A tyrosine on a helix of the Coat F domain protein from the Terrabacteria group sat at the centre of this binding site, flanked by methionine, leucine and isoleucine side chains and several charged groups. The binder set against it was a 72-residue minibinder. Every structure and outcome described here was computed, and none rested on a binding measurement.

Target sequence: MNIKLTQKERMLLQDQKSHEELCVKKYTEAANKAQDPQLKQIFQKIGQHEQQHLNTINQILGGQVPQMNSGQQSQSQGQGNQQSGSQSNQGMKMMQSGGTPASYNQKDKELCDDLLMTEKYVSGTYDITIFECVDCNLRDTLNHIQKEEQQHGEEIFNYMYNQGMYTPQ

Starting binder: GLSYSERERLKEYKAFLKFLEGNPKFVEFYEFASGIAKRLMRKGVSFDQTESHMHLLGKAYAAHRVARFLAQ

The two are predicted to dock like this:
């Protein structure tokens, strides 16, 4: 679908492009550095999703809003999502009571800390950008991307909880 | 009275707002914000409080970009 961006929208989307470029770089580097194979796989998968976000932002900057088939039709993405790792986790976040953490590498924890904070930061920028956009299809596209950023945060958070990296007071 | 954590987070937020007045480029801004998180955690601010602060900083950056655009 063709779109003409306002000057404000273009500026904010150029910003989001930079945010997604950073995410792609950070997840690629983190996947290489992670020692736990499960964590490597999580970072690799999320990095691929961040590349898709970057591609989508570039399309919008080129004057094309993707048809929201994935979000609006949900038929393709809804069916693909039913078999995600989230079902094996039962959608329930279990916190370890205040004992010794499970066996984990401290460097892997540092990667998780950094990327979870990055996801929160980037999601914050989307909150503002979405409400500055005029076109409903553009808003829907950015909402979908932001939802996926929250899902990335959830995946990292669940990994940290399961490893005992997070001990709330 | 503000707690220790609240005072340290406030100091960093004020430094962040001053940094934004210089209209930094995205990479400079993100590196400054990441530095805030590292400093807070080294000073004993909890992970929960630090990560919530990062979300706030992301909103503040984007809001600043909008405000600068409207002031043109």

That tyrosine was the target's Tyr121. In the starting model it was met by Phe26, Phe29 and Tyr30 from the binder's second helix and Met54 from the third. The third helix ran the length of the site, from binder Phe47 near target Tyr166 to binder Phe69 near target Gln7. A script chose the mutations, all in the binder, and each trial was built on and compared with the incumbent, the best design up to that point.

## Trial 1: Positions 55 and 65

H55S+R65Q, both in the third helix, was expected to hurt badly, and the starting design stayed. Binder His55 had lain against target Lys120, Ser123 and Gly124, while Arg65 had touched target Met11 and formed a salt bridge with Asp15. The variant could not be placed reliably on the target, so its contacts were unknown. Neutral glutamine cannot keep a salt bridge, which offered one plausible cause, but its effect could not be separated from that of the smaller serine.

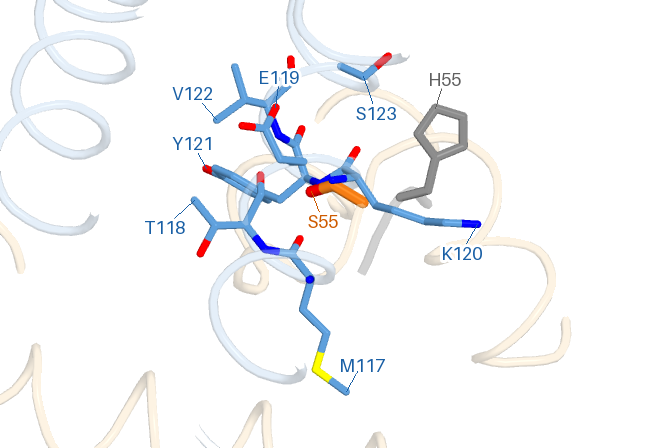
H55S, with the variant laid onto the earlier design's pose, showing the old side chain in gray, the new one in orange and target residues Met117 through Ser123 in blue. Only one of the repeated predictions is pictured each time, with dashes for its possible hydrogen bonds; only those that persist from model to model count as bonds in the text.

## Trial 2: Positions 48 and 59

The third-helix pair D48W+K59Y was also expected to hurt severely and was dropped. Binder Asp48 had made a hydrogen bond to Tyr166 in a target loop. Binder Lys59 had stretched across target Gly124 and Ile128 and paired with the charge of Asp127. No dependable model of the new complex emerged. Bulky aromatic rings may have crowded these spots or disrupted their polar pairings, and either mutation could have been responsible.

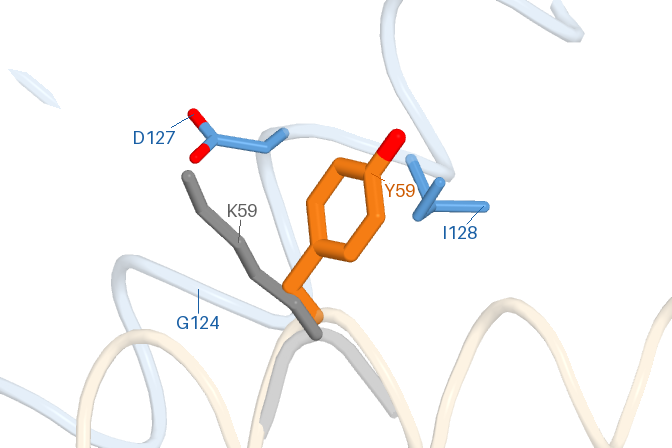
K59Y beside target Gly124, Asp127 and Ile128.

## Trial 3: Position 61

Y61F was expected to help, and the variant became the incumbent. On the binder's third helix, Tyr61 had only grazed target His19 and Tyr121, and phenylalanine stayed in similarly faint contact with them and with Asp15. Elsewhere, binder Lys38 gained a salt bridge to target Asp114 and a contact with Met117. The mutation kept the ring and removed its hydroxyl, perhaps sparing a polar group an awkward, partly buried setting, though the local contacts hardly explained the gain.

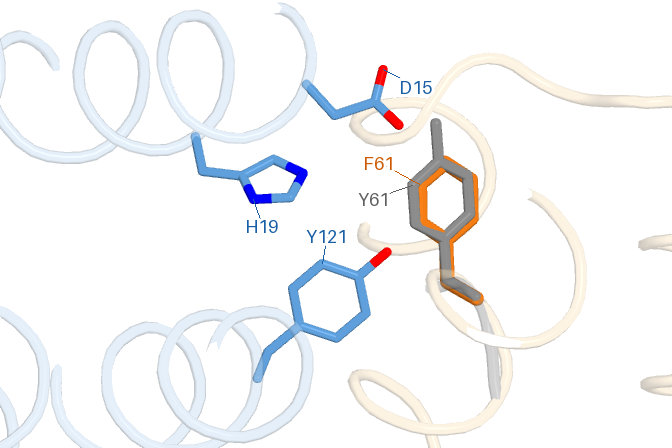
Y61F near target Asp15, His19 and Tyr121.

## Trial 4: Position 26

In the second helix, F26P was expected to help greatly, and it was carried forward with Y61F. Binder Phe26 had rested against target Ser18, His19, Leu22 and Tyr121, with a backbone hydrogen bond to the tyrosine. Proline sat instead against target Asp15, Ser18 and His19.

The changes spread beyond that position. Binder Phe61 settled onto target His19, and binder Thr50 reached target Met117. Binder Lys38 gave up its recent contacts, and Tyr30 lost a hydrogen bond to the backbone of target Asp114. Proline is compact, rigid and often accommodated near the start of a helix, so it may have let the binder seat itself better than the large ring had allowed.

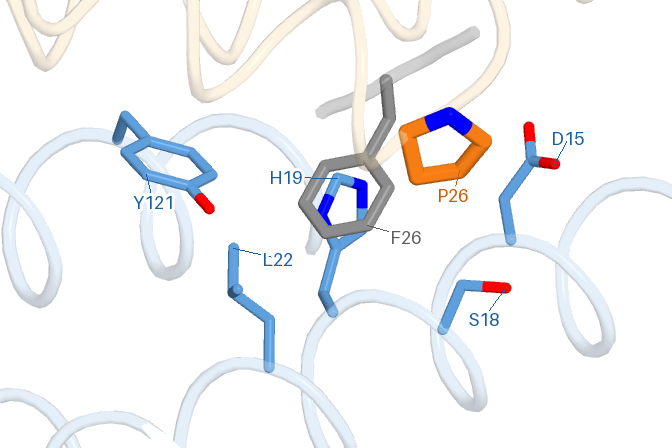
F26P among target Asp15, Ser18, His19, Leu22 and Tyr121.

## Trial 5: Position 69

F69N, near the end of the third helix, was expected to hurt and was not kept. Binder Phe69 had covered target Gln7, Lys8 and Met11, whereas asparagine no longer reached Gln7. Methionine and the hydrocarbon stems of glutamine and lysine offer a largely nonpolar surface, which probably suited a broad ring better than a short polar amide.

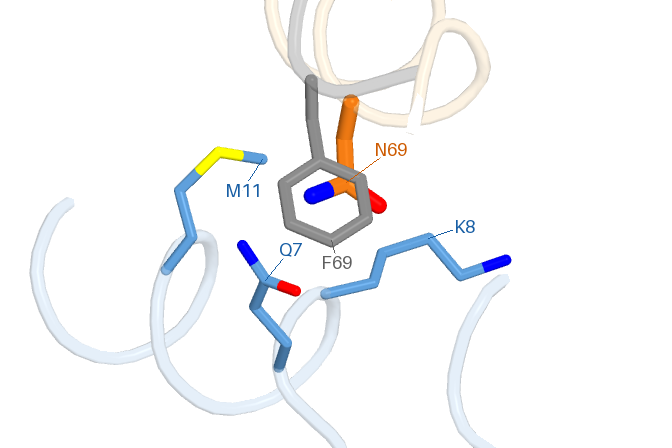
F69N next to target Gln7, Lys8 and Met11.

## Trial 6: Positions 26 and 61

Together, P26K+F61I were expected to hurt, so the incumbent stood. Binder Lys26 formed a salt bridge with target Asp15 but lacked proline's contacts with Ser18 and His19. Binder Ile61 touched target Tyr121 where phenylalanine had touched His19. Binder Phe29 also parted from target Tyr121, and binder Ala37 replaced Thr50 against target Met117. The new charge pair evidently did not offset the other changes, although the cost could not be assigned to either mutation.

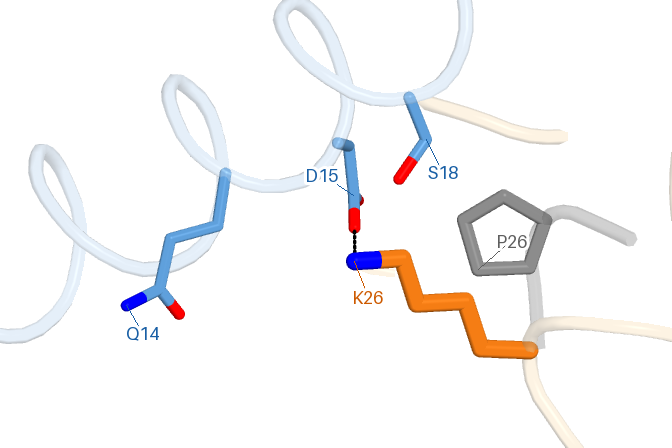
P26K near target Gln14, Asp15 and Ser18, with the old binder laid onto the new pose.

## Trial 7: Position 61

F61D was expected to hurt a great deal and was discarded. The binder's ring had leaned on target His19, and with aspartate in its place the binder had no trustworthy position. Aspartate removed the aromatic surface and would have put a negative charge near target Asp15. Along with the earlier advantage of phenylalanine over tyrosine, this suggested a preference for a nonpolar ring here.

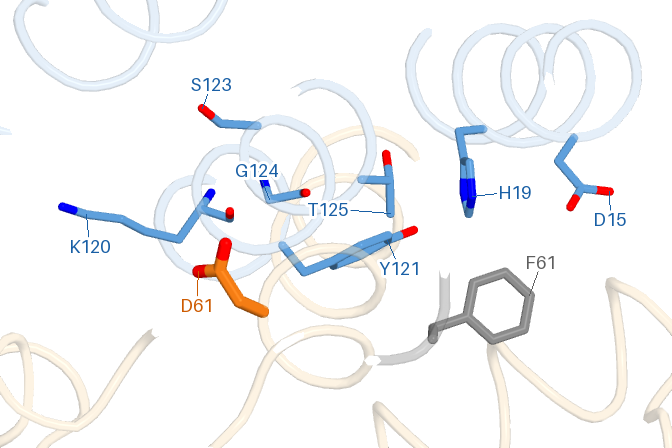
F61D, with the variant laid onto the earlier design's pose, amid target residues including Asp15, His19 and Tyr121.

## Trial 8: Positions 47 and 66

F47A+V66A, which trimmed side chains toward opposite ends of the third helix, was expected to hurt and was set aside. Binder Phe47 had nestled among target Asp113, Leu116, Met117, Met160 and Tyr166, and alanine retained only Tyr166. Binder Ala66 still reached valine's partners, target Leu12 and Glu132. Around target Tyr166, binder Glu51 gained a hydrogen bond while Asp48 lost its close packing. The vacated hydrophobic patch at position 47 looked the likelier cause, but neither alanine was tested alone.

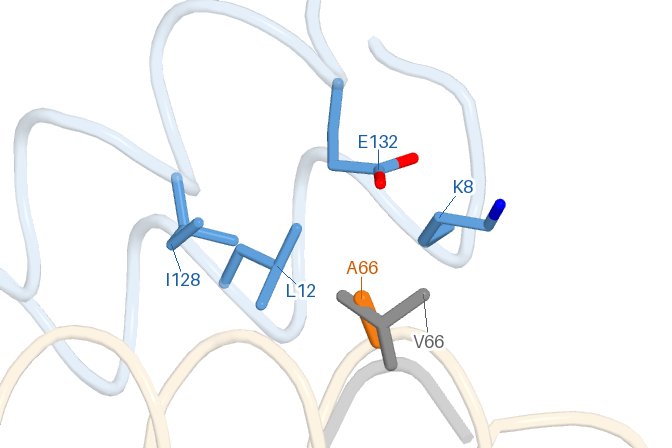
V66A with target Lys8, Leu12, Ile128 and Glu132.

## Trial 9: Position 66

V66P was expected to hurt, and valine remained. Proline kept the contact with target Leu12 but exchanged Glu132 for Lys8. Binder Lys59 and Ala63 picked up target Ile128, while Lys59 lay less closely against Asp127. Target Lys120 lost both its salt bridge with binder Glu51 and its contact with His55. Proline lacks the backbone hydrogen that a residue this far into a helix normally donates, so it may have distorted the third helix and shifted contacts several turns away.

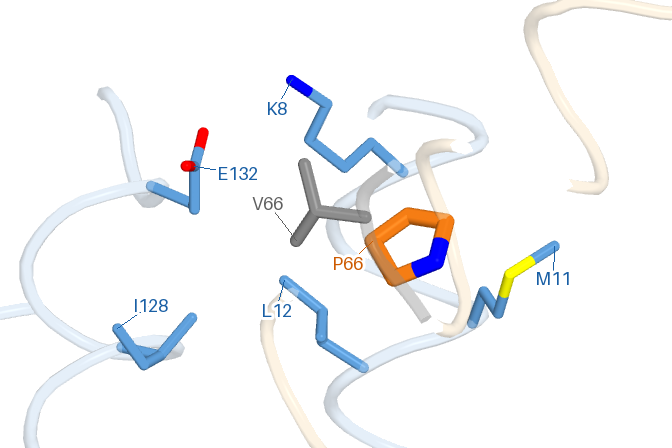
V66P among target Lys8, Met11, Leu12, Ile128 and Glu132.

## Trial 10: Positions 51 and 59

E51N+K59L was expected to make little difference, and the incumbent was retained. Binder Glu51 and Lys59 had formed salt bridges from the third helix to target Lys120 and Asp127, respectively, and both disappeared. Asparagine nevertheless touched target Met117 and Lys120, and leucine covered target Gly124, Asp127 and Ile128. Binder Phe47 and Thr50 drew away from target Met117. These salt bridges thus appeared replaceable, at least in this combination, possibly because leucine's nonpolar contact made up for them.

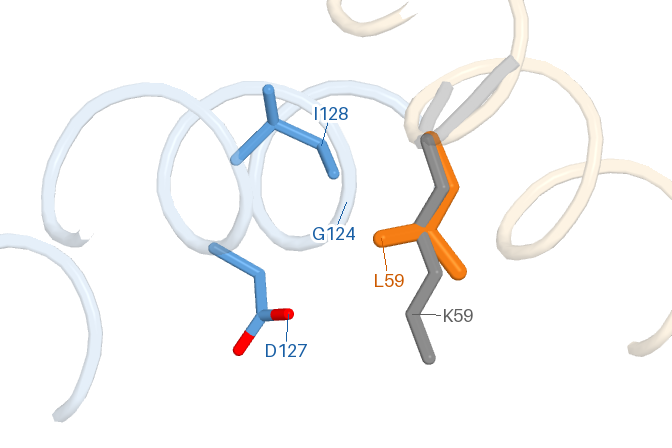
K59L alongside target Gly124, Asp127 and Ile128.

## Trial 11: Position 48

D48E was expected neither to help nor to hurt appreciably, and it was not adopted. Binder Asp48 had been hydrogen bonded to target Tyr166. Glutamate, longer by a methylene, stayed against that ring but bonded to the backbone of target Gln169. One polar link to the target's loop seemed to have been traded for another of similar value.

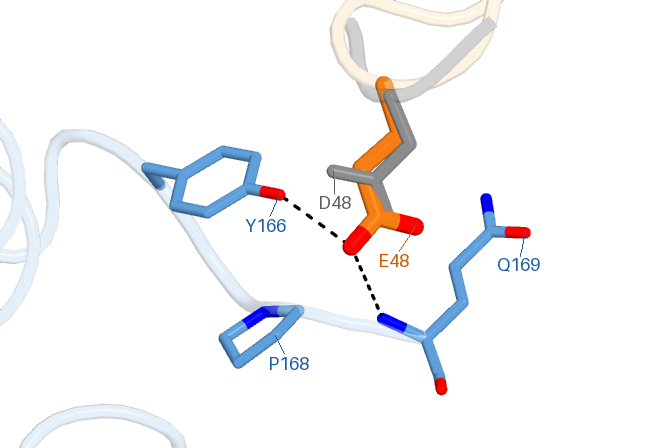
D48E by target Tyr166, Pro168 and Gln169.

## Trial 12: Position 69

With F69M the change was expected to hurt, so phenylalanine stayed. Methionine touched target Gln7, Lys8 and Met11 just as the ring had, and the contacts alone did not account for the result. Since both a polar amide and a flexible nonpolar chain fell short, the ring's flat, rigid shape probably mattered as well as its hydrophobicity.

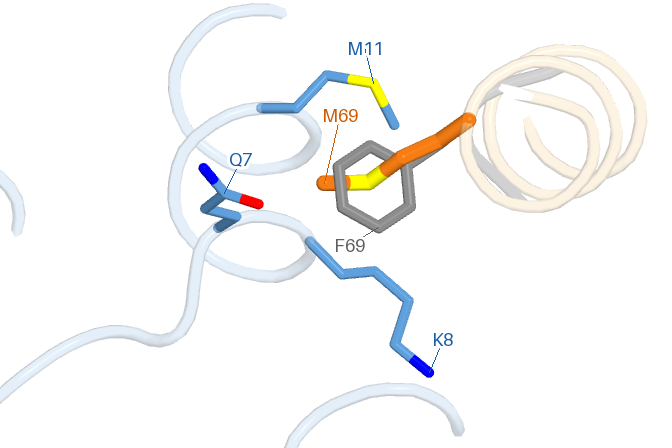
F69M facing target Gln7, Lys8 and Met11.

## Trial 13: Position 59

K59N was expected to hurt and went no further. Binder Lys59 had lain along target Gly124 and made a salt bridge with Asp127. Asparagine instead formed hydrogen bonds to that aspartate and to the glycine's backbone, and binder Ala37 again replaced Thr50 at target Met117. Leucine had been tolerated here alongside E51N, so lost charge was perhaps only part of the explanation. Lysine and leucine both supply a stretch of hydrocarbon that asparagine lacks.

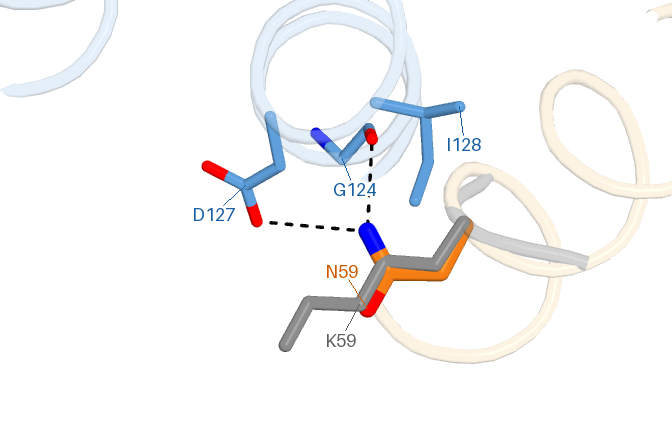
K59N near target Gly124, Asp127 and Ile128.

## Trial 14: Positions 29 and 55

F29A+H55E was expected to help, and both mutations entered the incumbent. On the second helix, binder Phe29 had contacted target His19 and Tyr121, whereas alanine merely brushed the tyrosine. On the third, binder His55 had touched target Lys120, Ser123 and Gly124 and made a hydrogen bond to Asp127, while glutamate kept only Lys120. Binder Lys59 regained target Ile128.

The thinner contacts did not explain the improvement. Removing a ring may have eased crowding, or glutamate may have suited the positive charge of target Lys120, although no salt bridge between them was modelled. The credit belonged to the pair.

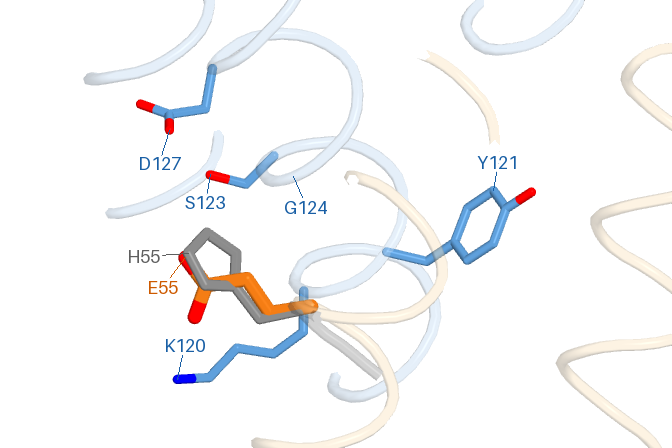
H55E with target Lys120, Tyr121, Ser123, Gly124 and Asp127.

## Trial 15: Position 57

L57Q, midway along the third helix, was expected to hurt sharply and was rejected. Binder Leu57 had pressed against target Tyr121, and the glutamine variant yielded no reliable arrangement of the two proteins. A polar amide was probably a poor substitute beside that ring, and it may also have disturbed the packing between the binder's own helices.

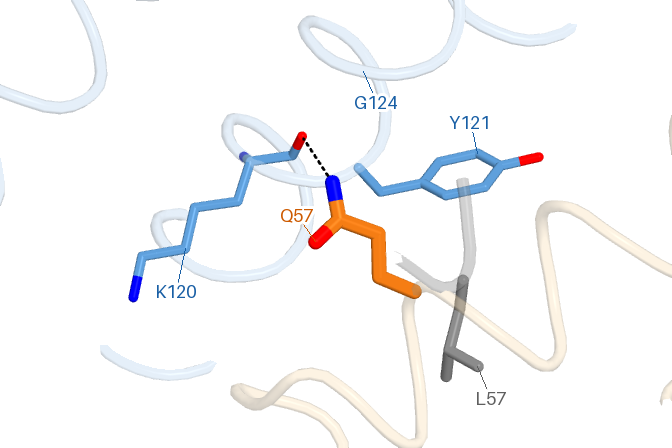
L57Q beside target Lys120, Tyr121 and Gly124.

## Trial 16: Position 34

S34W, in the second helix, was expected to be about neutral, and serine was kept. Binder Ser34 had scarcely reached target Asp114, while tryptophan lay against both Asp114 and Met117. The extra contact brought no clear predicted benefit, perhaps because covering the methionine came at the price of screening a charged group from water.

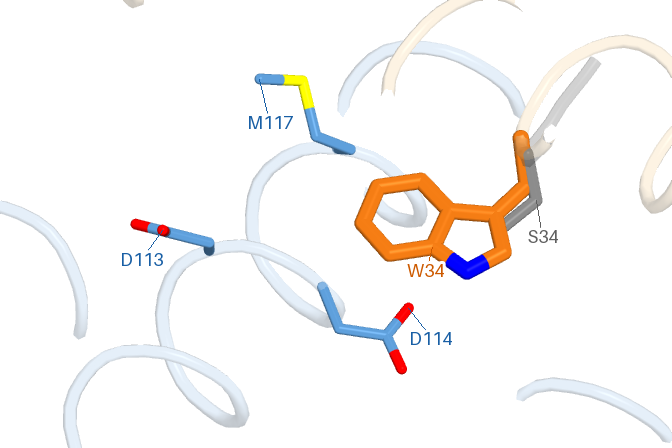
S34W next to target Asp113, Asp114 and Met117.

## Trial 17: Position 58

G58H was expected to hurt severely, leaving the incumbent unchanged. Binder Gly58, on the third helix, had been in marginal contact with target Tyr121, Gly124 and Thr125. Histidine met them directly, but other binder residues lost target partners: Phe47 lost Met160, Leu57 lost Tyr121, and Lys59 lost Gly124. Glycine probably allowed the helices to approach closely, and the added ring appeared to wedge them apart.

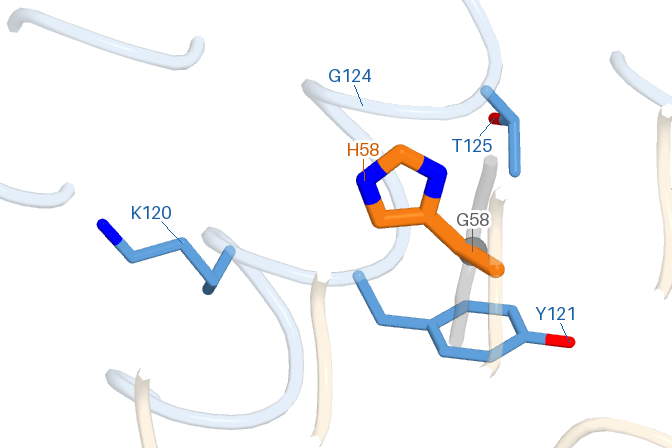
G58H opposite target Lys120, Tyr121, Gly124 and Thr125.

## The resulting design

The best design overall was the incumbent from trial 14, carrying F26P+F29A+H55E+Y61F. Relative to the start, these mutations together were expected to help greatly, and the interface was modelled with confidence.

Final binder: GLSYSERERLKEYKAFLKFLEGNPKPVEAYEFASGIAKRLMRKGVSFDQTESHMELLGKAFAAHRVARFLAQ

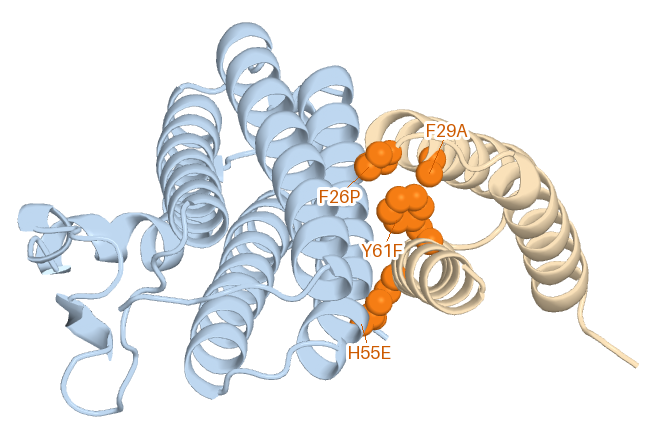
The whole final complex, with the target in pale blue, the binder in pale orange and the side chains that differ from the start as orange spheres.

## What the predictions favored

The predictions favored a close, mostly nonpolar fit around target Tyr121, provided by binder Tyr30, Ala33, Met54 and Leu57, with Gly58 leaving room for the target helix. Of these, only positions 57 and 58 were varied. Near target His19, the preferred binder residues were a compact proline at 26 and phenylalanine at 61. Toward the ends of the third helix, the models favored Phe69 against target Met11 and, on the evidence of a double mutation, Phe47 against target Leu116, Met117 and Met160. Binder Ala29 and Glu55 were favored as a pair.

Several polar binder positions allowed more latitude. Either acid served at 48, and Asn51 with Leu59 roughly matched Glu51 with Lys59. Binder Arg65 kept its salt bridge to target Asp15 and seemed worth preserving, though it was never changed alone. The predictions argued against polar replacements for binder Leu57, Phe61 or Phe69, methionine at 69, asparagine at 59, proline at 66 and bulk at 58. Throughout, an added contact or hydrogen bond appeared to matter less for predicted binding than letting the binder's helices lie snugly against the target.